The target is shikimate kinase, an enzyme of the pathway that supplies aromatic amino acids in bacteria and plants.

Target sequence: MNLVLIGMPGCGKSTIGKILSKELNMKFYDADKYLEDRNNMKISDMFKRGEEFFRNLESAALKELSFEENSVIATGGGAVTREKNILCLKKKGKIVFINRPPEKIMEDVDIENRPLLEHGKSRILKLYEERYKLYINYCDYQVLNDGSIDRVVLSIKKYLEGEGI

The starting binder is a 66-residue minibinder: SERLLQLRLKAYTAFAYLPQIGELPEESKKFPPKVREVLEEAAEKLKAKNKSLPDFPEKIKKAAEQ

Predicted starting complex, target first:
């Protein structure tokens, strides 16, 4: 059985996923890193060839990861834009939506990328408006991440225990 | 506009807390009436133990643009 983390860019998938993998004695995969290693190419370079090119490579990588066992898989924020990615991951996995309030995501952007503040804010709101329905409809469990990482980890562990995992 | 972006940001944040907290923050009383109405509807529907409200960020956006 796998644990699959979905959610907005900046919602904490990689950080929370690494902690969970250690505490649950599971392997950890960052799907974006796996995708880059698999193709020996940066995601930014994949996008230069077009978003469809990137999405095709992303889907292939997620299908490969869906065959893993006892693994935490942190997905890219746009993995949910193709239903087939979710369907393959659900076969041996539980999908957890890490719901971080957009204001909290923006706080991290403001600290790290001040020159991009106005574009970053507008982009985050646009992605949230477009993708929230996908995250919430596809997930098996939703958890709020308002900054308390320990609470998020405990909530997910409690959910998994209730599922007999 | 910056004012509209801030309103959407605050409203989506209030919406994101509803499944966990079960109620709107005091700040929401200062939202425009149409936005407040959508958020109050969301809170009421979540009391009926629906898992999700997938179309509500879009409803909030439309209300804020009014």
């Amino acid at each position: 059985m796998n644990l699959v983390l979905i959610g907005m860019p900046g919602c904490g998938k990689s950080t929370i996923g690494k902690i969970l993998s250690k505490e649950l004695n599971m392997k950890f995969y960052d799907a974006d890193k796996y995708l880059e290693d698999r193709n020996n190419m940066k995601i930014s370079d994949m996008f230069k060839r077009g978003e469809e090119f990137f999405r095709n490579l992303e889907s292939a990588a997620l299908k490969e990861l869906s065959f893993e066992e006892n693994s935490v898989i942190a997905t890219g924020g746009g993995a949910v834009t193709r239903e087939k990615n979710i369907l393959c991951l659900k076969k041996k996995g539980k999908i957890v939506f890490i719901n971080r309030p957009p204001e909290k995501i923006m706080e991290d952007v403001d600290i790290e990328n001040r020159p991009l503040l106005e574009h970053g804010k507008s982009r985050i709101l646009k992605l949230y408006e477009e993708r929230y329905k996908l995250y919430i409809n596809y997930c098996d469990y939703q958890v709020l991440n308002d900054g308390s990482i320990d609470r998020v980890v405990l909530s997910i562990k409690k959910y998994l225990e209730g599922e007999g995992i | 506009s910056e004012r509209l972006l801030q309103l959407r940001l605050k409203a989506y944040t209030a919406f994101a807390y509803l499944p966990q907290i079960g109620e709107l923050p005091e700040e929401s009383k200062k939202f425009p009436p149409k936005v407040r109405e959508v958020l109050e509807e969301a809170a009421e529907k979540l009391k009926a133990k629906n898992k999700s409200l997938p179309d509500f960020p879009e409803k909030i956006k439309k209300a804020a643009e009014q």

The site is mostly helical. It includes a nonpolar patch formed by the target's Pro101, Pro102, Met106, Leu125 and Tyr128, with charged Glu103, Lys121 and Glu129 nearby. The binder's first helix lies across this patch and reaches the target's Leu144, while a loop and the fourth helix face the target's stretch from Tyr128 to Asn137.

All structures and binding outcomes here come from computation, not measurement. Each round makes replacements in the reference, the best design so far, which is initially the starting binder.

## Round 1: K51L

K51L leaves the ranking essentially unchanged. Neither lysine nor leucine at this binder loop position makes a lasting contact with the target, so the extra hydrophobicity probably has nothing to act on. The reference stays.

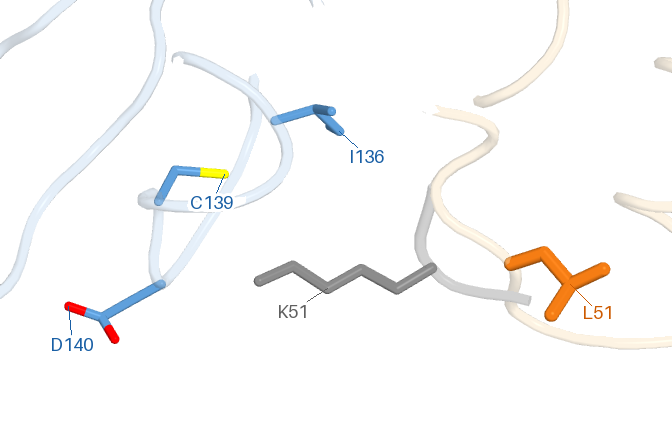
K51L near the target's Ile136, Cys139 and Asp140, with the old side chain gray, the new one orange and target residues blue. These views use one predicted model apiece and draw its polar contacts as dashes; the text counts only contacts that most of the models share.

## Round 2: L5K/Y12N

This first-helix pair is predicted to be tolerated, without displacing the reference. The binder's Leu5 rests on the target's Ser122 and Leu125; lysine keeps the Leu125 contact and hydrogen-bonds to Ser122. The binder's Tyr12 lies against the target's Pro102, Leu125, Tyr128 and Glu129, hydrogen-bonding to the last, whereas the shorter asparagine reaches only Pro102 and Tyr128. New polar contacts may offset the lost packing.

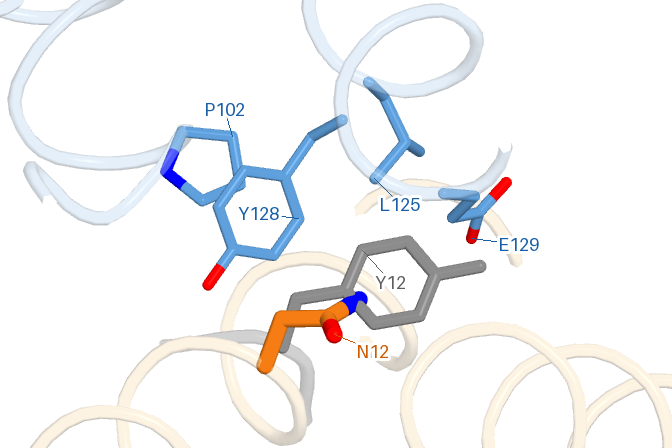
Y12N with the target's Pro102, Leu125, Tyr128 and Glu129.

## Round 3: Y12F/A16H

Y12F/A16H underperforms badly in silico and is dropped. No reliable bound arrangement emerges. Phenylalanine lacks the hydroxyl that bonds to the target's Glu129, and histidine adds bulk where the binder's Ala16, also in the first helix, meets the target's Pro101. Either change could be responsible.

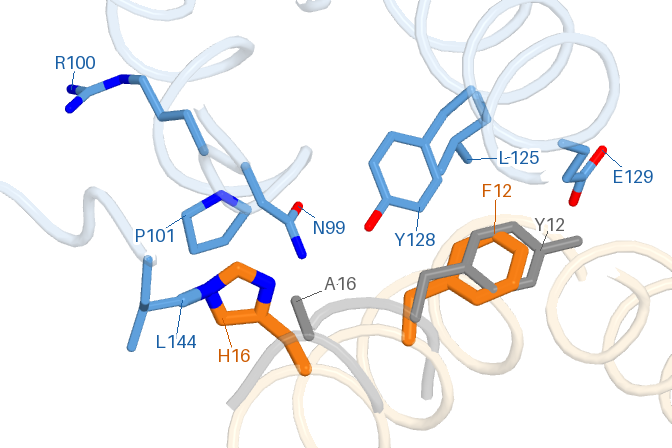
Y12F/A16H among target residues including Pro101, Tyr128, Glu129 and Leu144.

## Round 4: A16L/P57Y

The A16L/P57Y design is expected to be a much weaker binder, and it cannot be placed on the target with confidence. Both replacements enlarge compact contact residues: the binder's Ala16 against the target's Pro101, and its fourth-helix Pro57 against the target's Tyr128 and Tyr132. Crowding is plausible at either place.

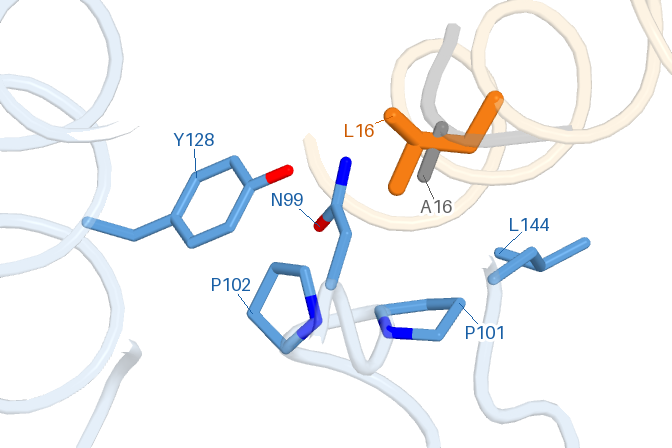
A16L with target residues including Pro101, Pro102 and Tyr128.

## Round 5: P57Y

Alone, P57Y ranks far worse, again without a dependable bound model. Proline's small ring fits against the target's two tyrosines and constrains the binder's backbone, and a large aromatic may spoil either role. This replacement could account for round 4 by itself, leaving the effect of A16L unknown.

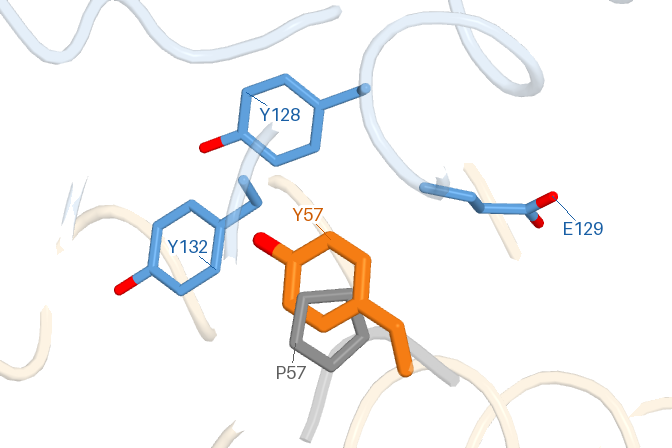
P57Y with the target's Tyr128, Glu129 and Tyr132.

## Round 6: K61E

K61E is predicted to diminish binding and is not kept. Both side chains, in the binder's fourth helix, touch the target's Glu129, but glutamate brings like charges together. Repulsion is a reasonable explanation, and the binder's Arg8 also loses its salt bridge to Glu129.

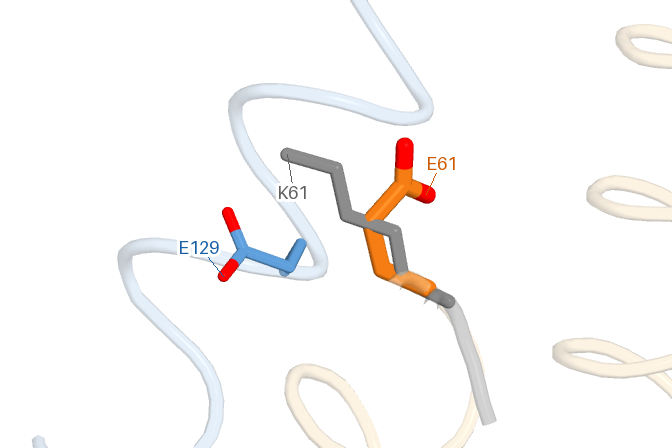
K61E beside the target's Glu129.

## Round 7: A16R

A16R is predicted to be severely damaging, and the bound position becomes uncertain. Alanine's methyl group sits directly on the target's Pro101, probably leaving little room for a long, charged chain. The two paired designs that enlarge this position fit that reading.

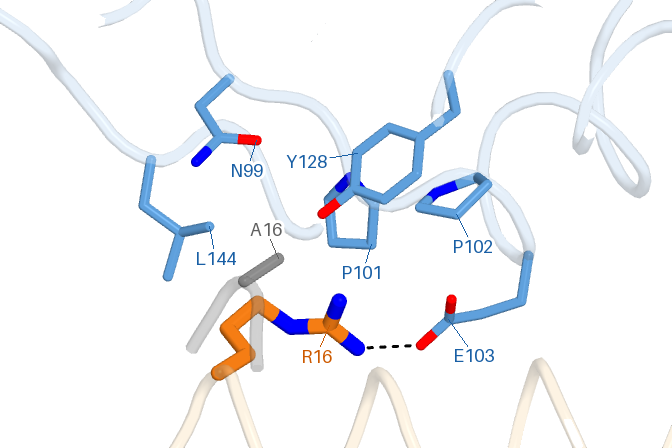
A16R among target residues including Asn99, Pro101, Glu103 and Leu144.

## Round 8: L9N/P54W

L9N/P54W ranks worse, so the reference holds. The binder's first-helix Leu9 fills a largely nonpolar spot among the target's Pro102, Glu103, Met106 and Leu125. Asparagine instead touches Pro102 and Tyr128 and hydrogen-bonds to the Leu125 backbone. In the loop, Pro54 contacts the target's Lys133 and Asn137, while tryptophan meets Asn137 and Tyr138 and adds a backbone hydrogen bond to Asn137.

The whole binder shifts. The new bonds apparently do not repay the disturbed packing, though neither replacement can be singled out.

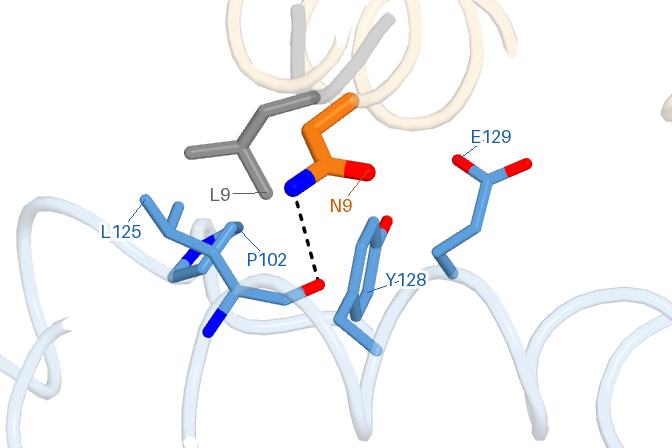
L9N with the target's Pro102, Leu125, Tyr128 and Glu129, the old binder laid onto the new pose.

## Round 9: Y12R

Y12R is predicted to diminish binding sharply, and it yields no trustworthy complex. Arginine might seem a natural partner for the target's Glu129, but this binder position also lies against Pro102, Leu125 and Tyr128. Those surroundings may accommodate a neutral side chain much more readily than a long, charged one.

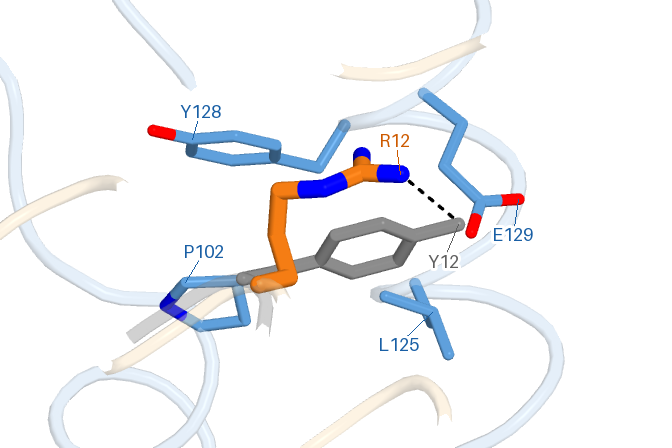
Y12R with the target's Pro102, Leu125, Tyr128 and Glu129.

## Round 10: Q20M

Q20M outperforms the reference in silico and takes its place. Like glutamine, methionine at this first-helix position leans on the target's Leu144, and its nonpolar chain may suit leucine better. Nearby, the binder's Tyr17 gains a hydrogen bond to the target's Asp146. The binder's Thr13 trades its bond to the target's Glu103 backbone for one to that side chain, while losing some packing.

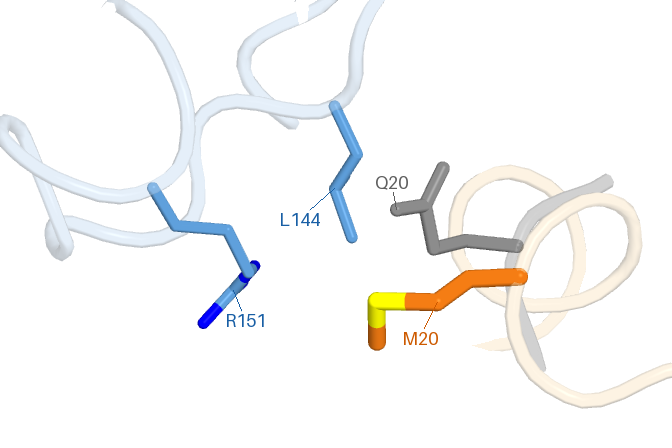
Q20M with the target's Leu144 and Arg151.

## Round 11: K61Y

K61Y is expected to give a weaker binder than the Met20 reference and is set aside. Tyrosine still touches the target's Glu129, but the hydrogen bond from the binder's Tyr17 to Asp146 disappears. Both replacements at position 61 remove a positive charge beside Glu129, which suggests that the charge matters.

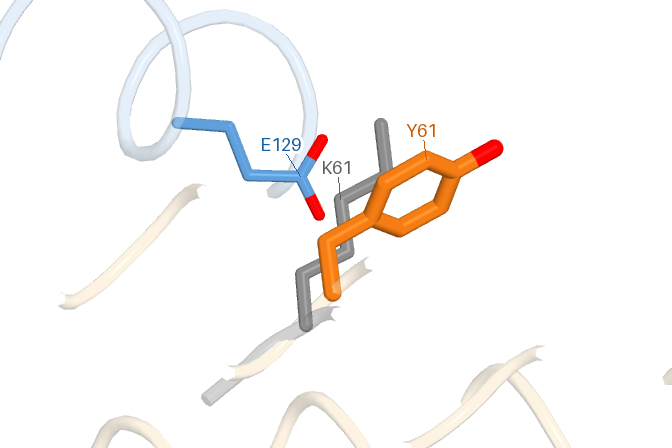
K61Y beside the target's Glu129.

## Round 12: Y12H

Y12H ranks about level with the reference, which is retained. Histidine gives up contact with the target's Leu125 but keeps Pro102, Tyr128 and the hydrogen bond to Glu129. Together with asparagine in round 2, this suggests that smaller, neutral polar residues can serve here.

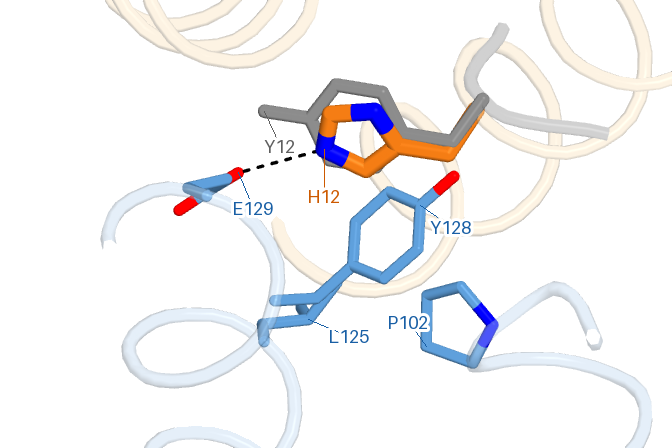
Y12H with the target's Pro102, Leu125, Tyr128 and Glu129.

## Round 13: M20Q/L53V

M20Q/L53V is predicted to boost binding and becomes the reference. The restored glutamine only grazes the target's Leu144 and Arg151, and valine in the binder's loop, like leucine before it, just brushes the target's Tyr132. The binder's Pro54 gains contact with the target's Ile136, and Pro57 exchanges Tyr128 for Glu129.

This design differs from the start only by L53V, so valine earns the gain over that sequence, perhaps by reseating the loop. Methionine is not carried forward.

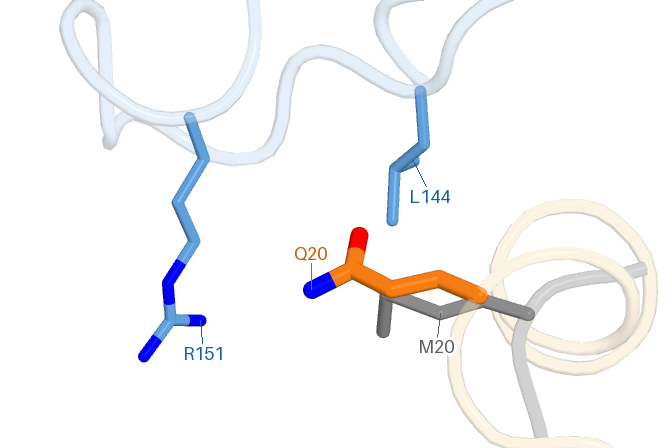
M20Q with the target's Leu144 and Arg151.

## Round 14: R8K

Though conservative, R8K underperforms in silico and is discarded. Lysine preserves both the contact with the target's Leu125 and the salt bridge to Glu129. However, the binder's neighboring Leu5 and Leu9 both lose touch with Leu125, so arginine's broader tip may help seat the first helix.

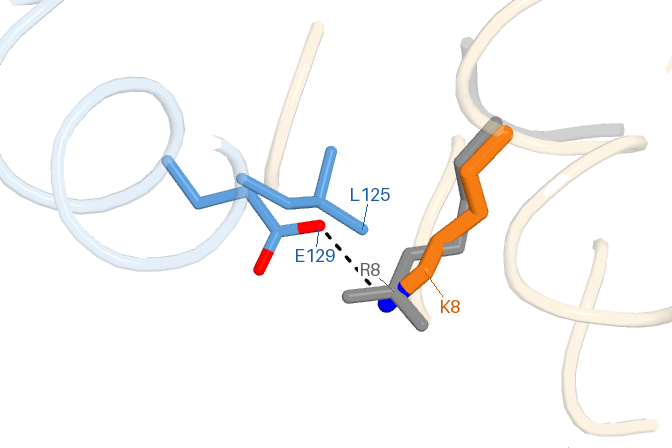
R8K with the target's Leu125 and Glu129.

## Round 15: E2K

E2K is predicted to be damaging and is not adopted. Neither residue, near the start of the binder's first helix, holds a persistent target contact in this comparison, so the contacts offer no clear explanation. Glu2 does pair with the target's Lys121 in the starting model, hinting at a charge effect.

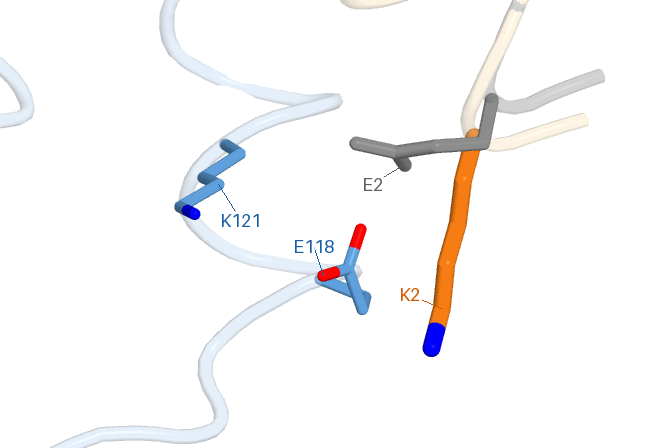
E2K near the target's Glu118 and Lys121.

## Round 16: Q20A

Q20A ranks worse, and glutamine stays. Alanine packs against the target's Leu144, which the reference's glutamine scarcely reaches, so contact alone does not explain the result. Methionine and glutamine each feature in an improved design, suggesting that a longer side chain is useful here.

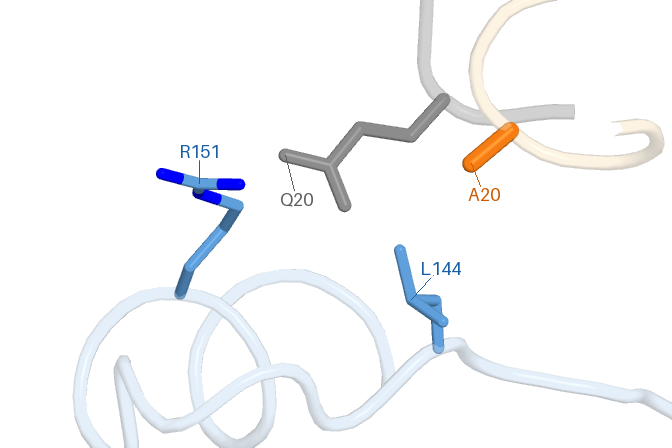
Q20A with the target's Leu144 and Arg151.

## Round 17: T13L/V53I

With T13L/V53I, the design is expected to be a far weaker binder, and the reference stands. Leucine keeps the contact of the binder's Thr13 with the target's Pro101 but cannot hydrogen-bond to Glu103. Isoleucine, like valine, hardly touches the target's Tyr132. The missing bond is a plausible cause, but a bulkier loop residue could also contribute.

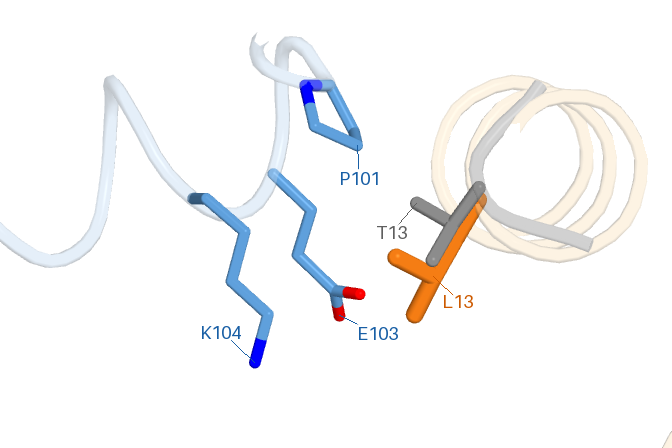
T13L with the target's Pro101, Glu103 and Lys104.

## Round 18: S52N

S52N is predicted to be advantageous and becomes the reference. Serine and asparagine at this binder loop position both rest against the target's Ile136, and the contacts show no change that explains the gain. The larger amide may cover Ile136 more fully or steady the loop.

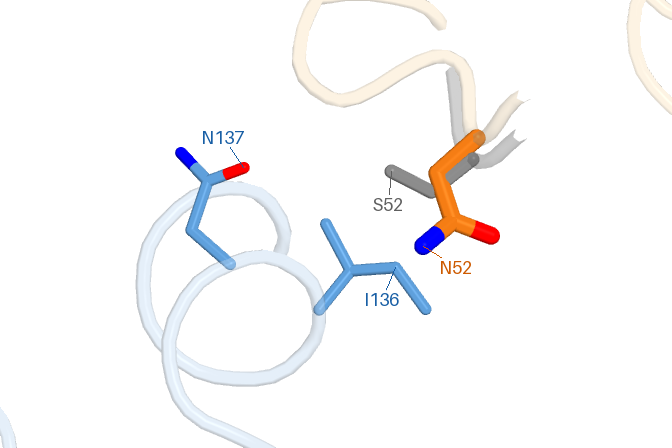
S52N with the target's Ile136 and Asn137.

## The resulting design

The best design carries S52N/L53V and ranks far better than the start, with a confidently predicted interface.

Final sequence: SERLLQLRLKAYTAFAYLPQIGELPEESKKFPPKVREVLEEAAEKLKAKNKNVPDFPEKIKKAAEQ

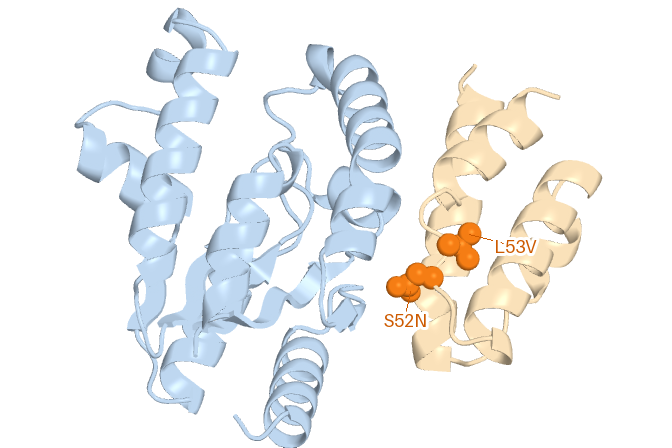
The final complex, with the target pale blue, the binder pale orange and side chains that differ from the start as orange spheres.

## What the predictions favor

Along the binder's first helix, the predictions favor Arg8 bridging to the target's Glu129, a small residue at 16, and a neutral polar residue at 12, with tyrosine or histidine able to bond to Glu129. Leu9 on the nonpolar patch and Thr13 bonded to the target's Glu103 look worth keeping, although both are replaced only in pairs. Glutamate is preferred to lysine at 2, and glutamine or methionine suits 20. The final model also pairs the binder's Lys10 with the target's Glu103, Tyr17 with Asp146, and Glu58 with Lys133.

In the binder's loop and fourth helix, the models favor Asn52 against the target's Ile136, compact Val53 and Pro57 near Tyr132, and positive Lys61 beside Glu129, with Pro54 retained against Lys133, Ile136 and Asn137. They argue most strongly against arginine at 12 or 16 and tyrosine at 57, and also against removing the positive charge at 61.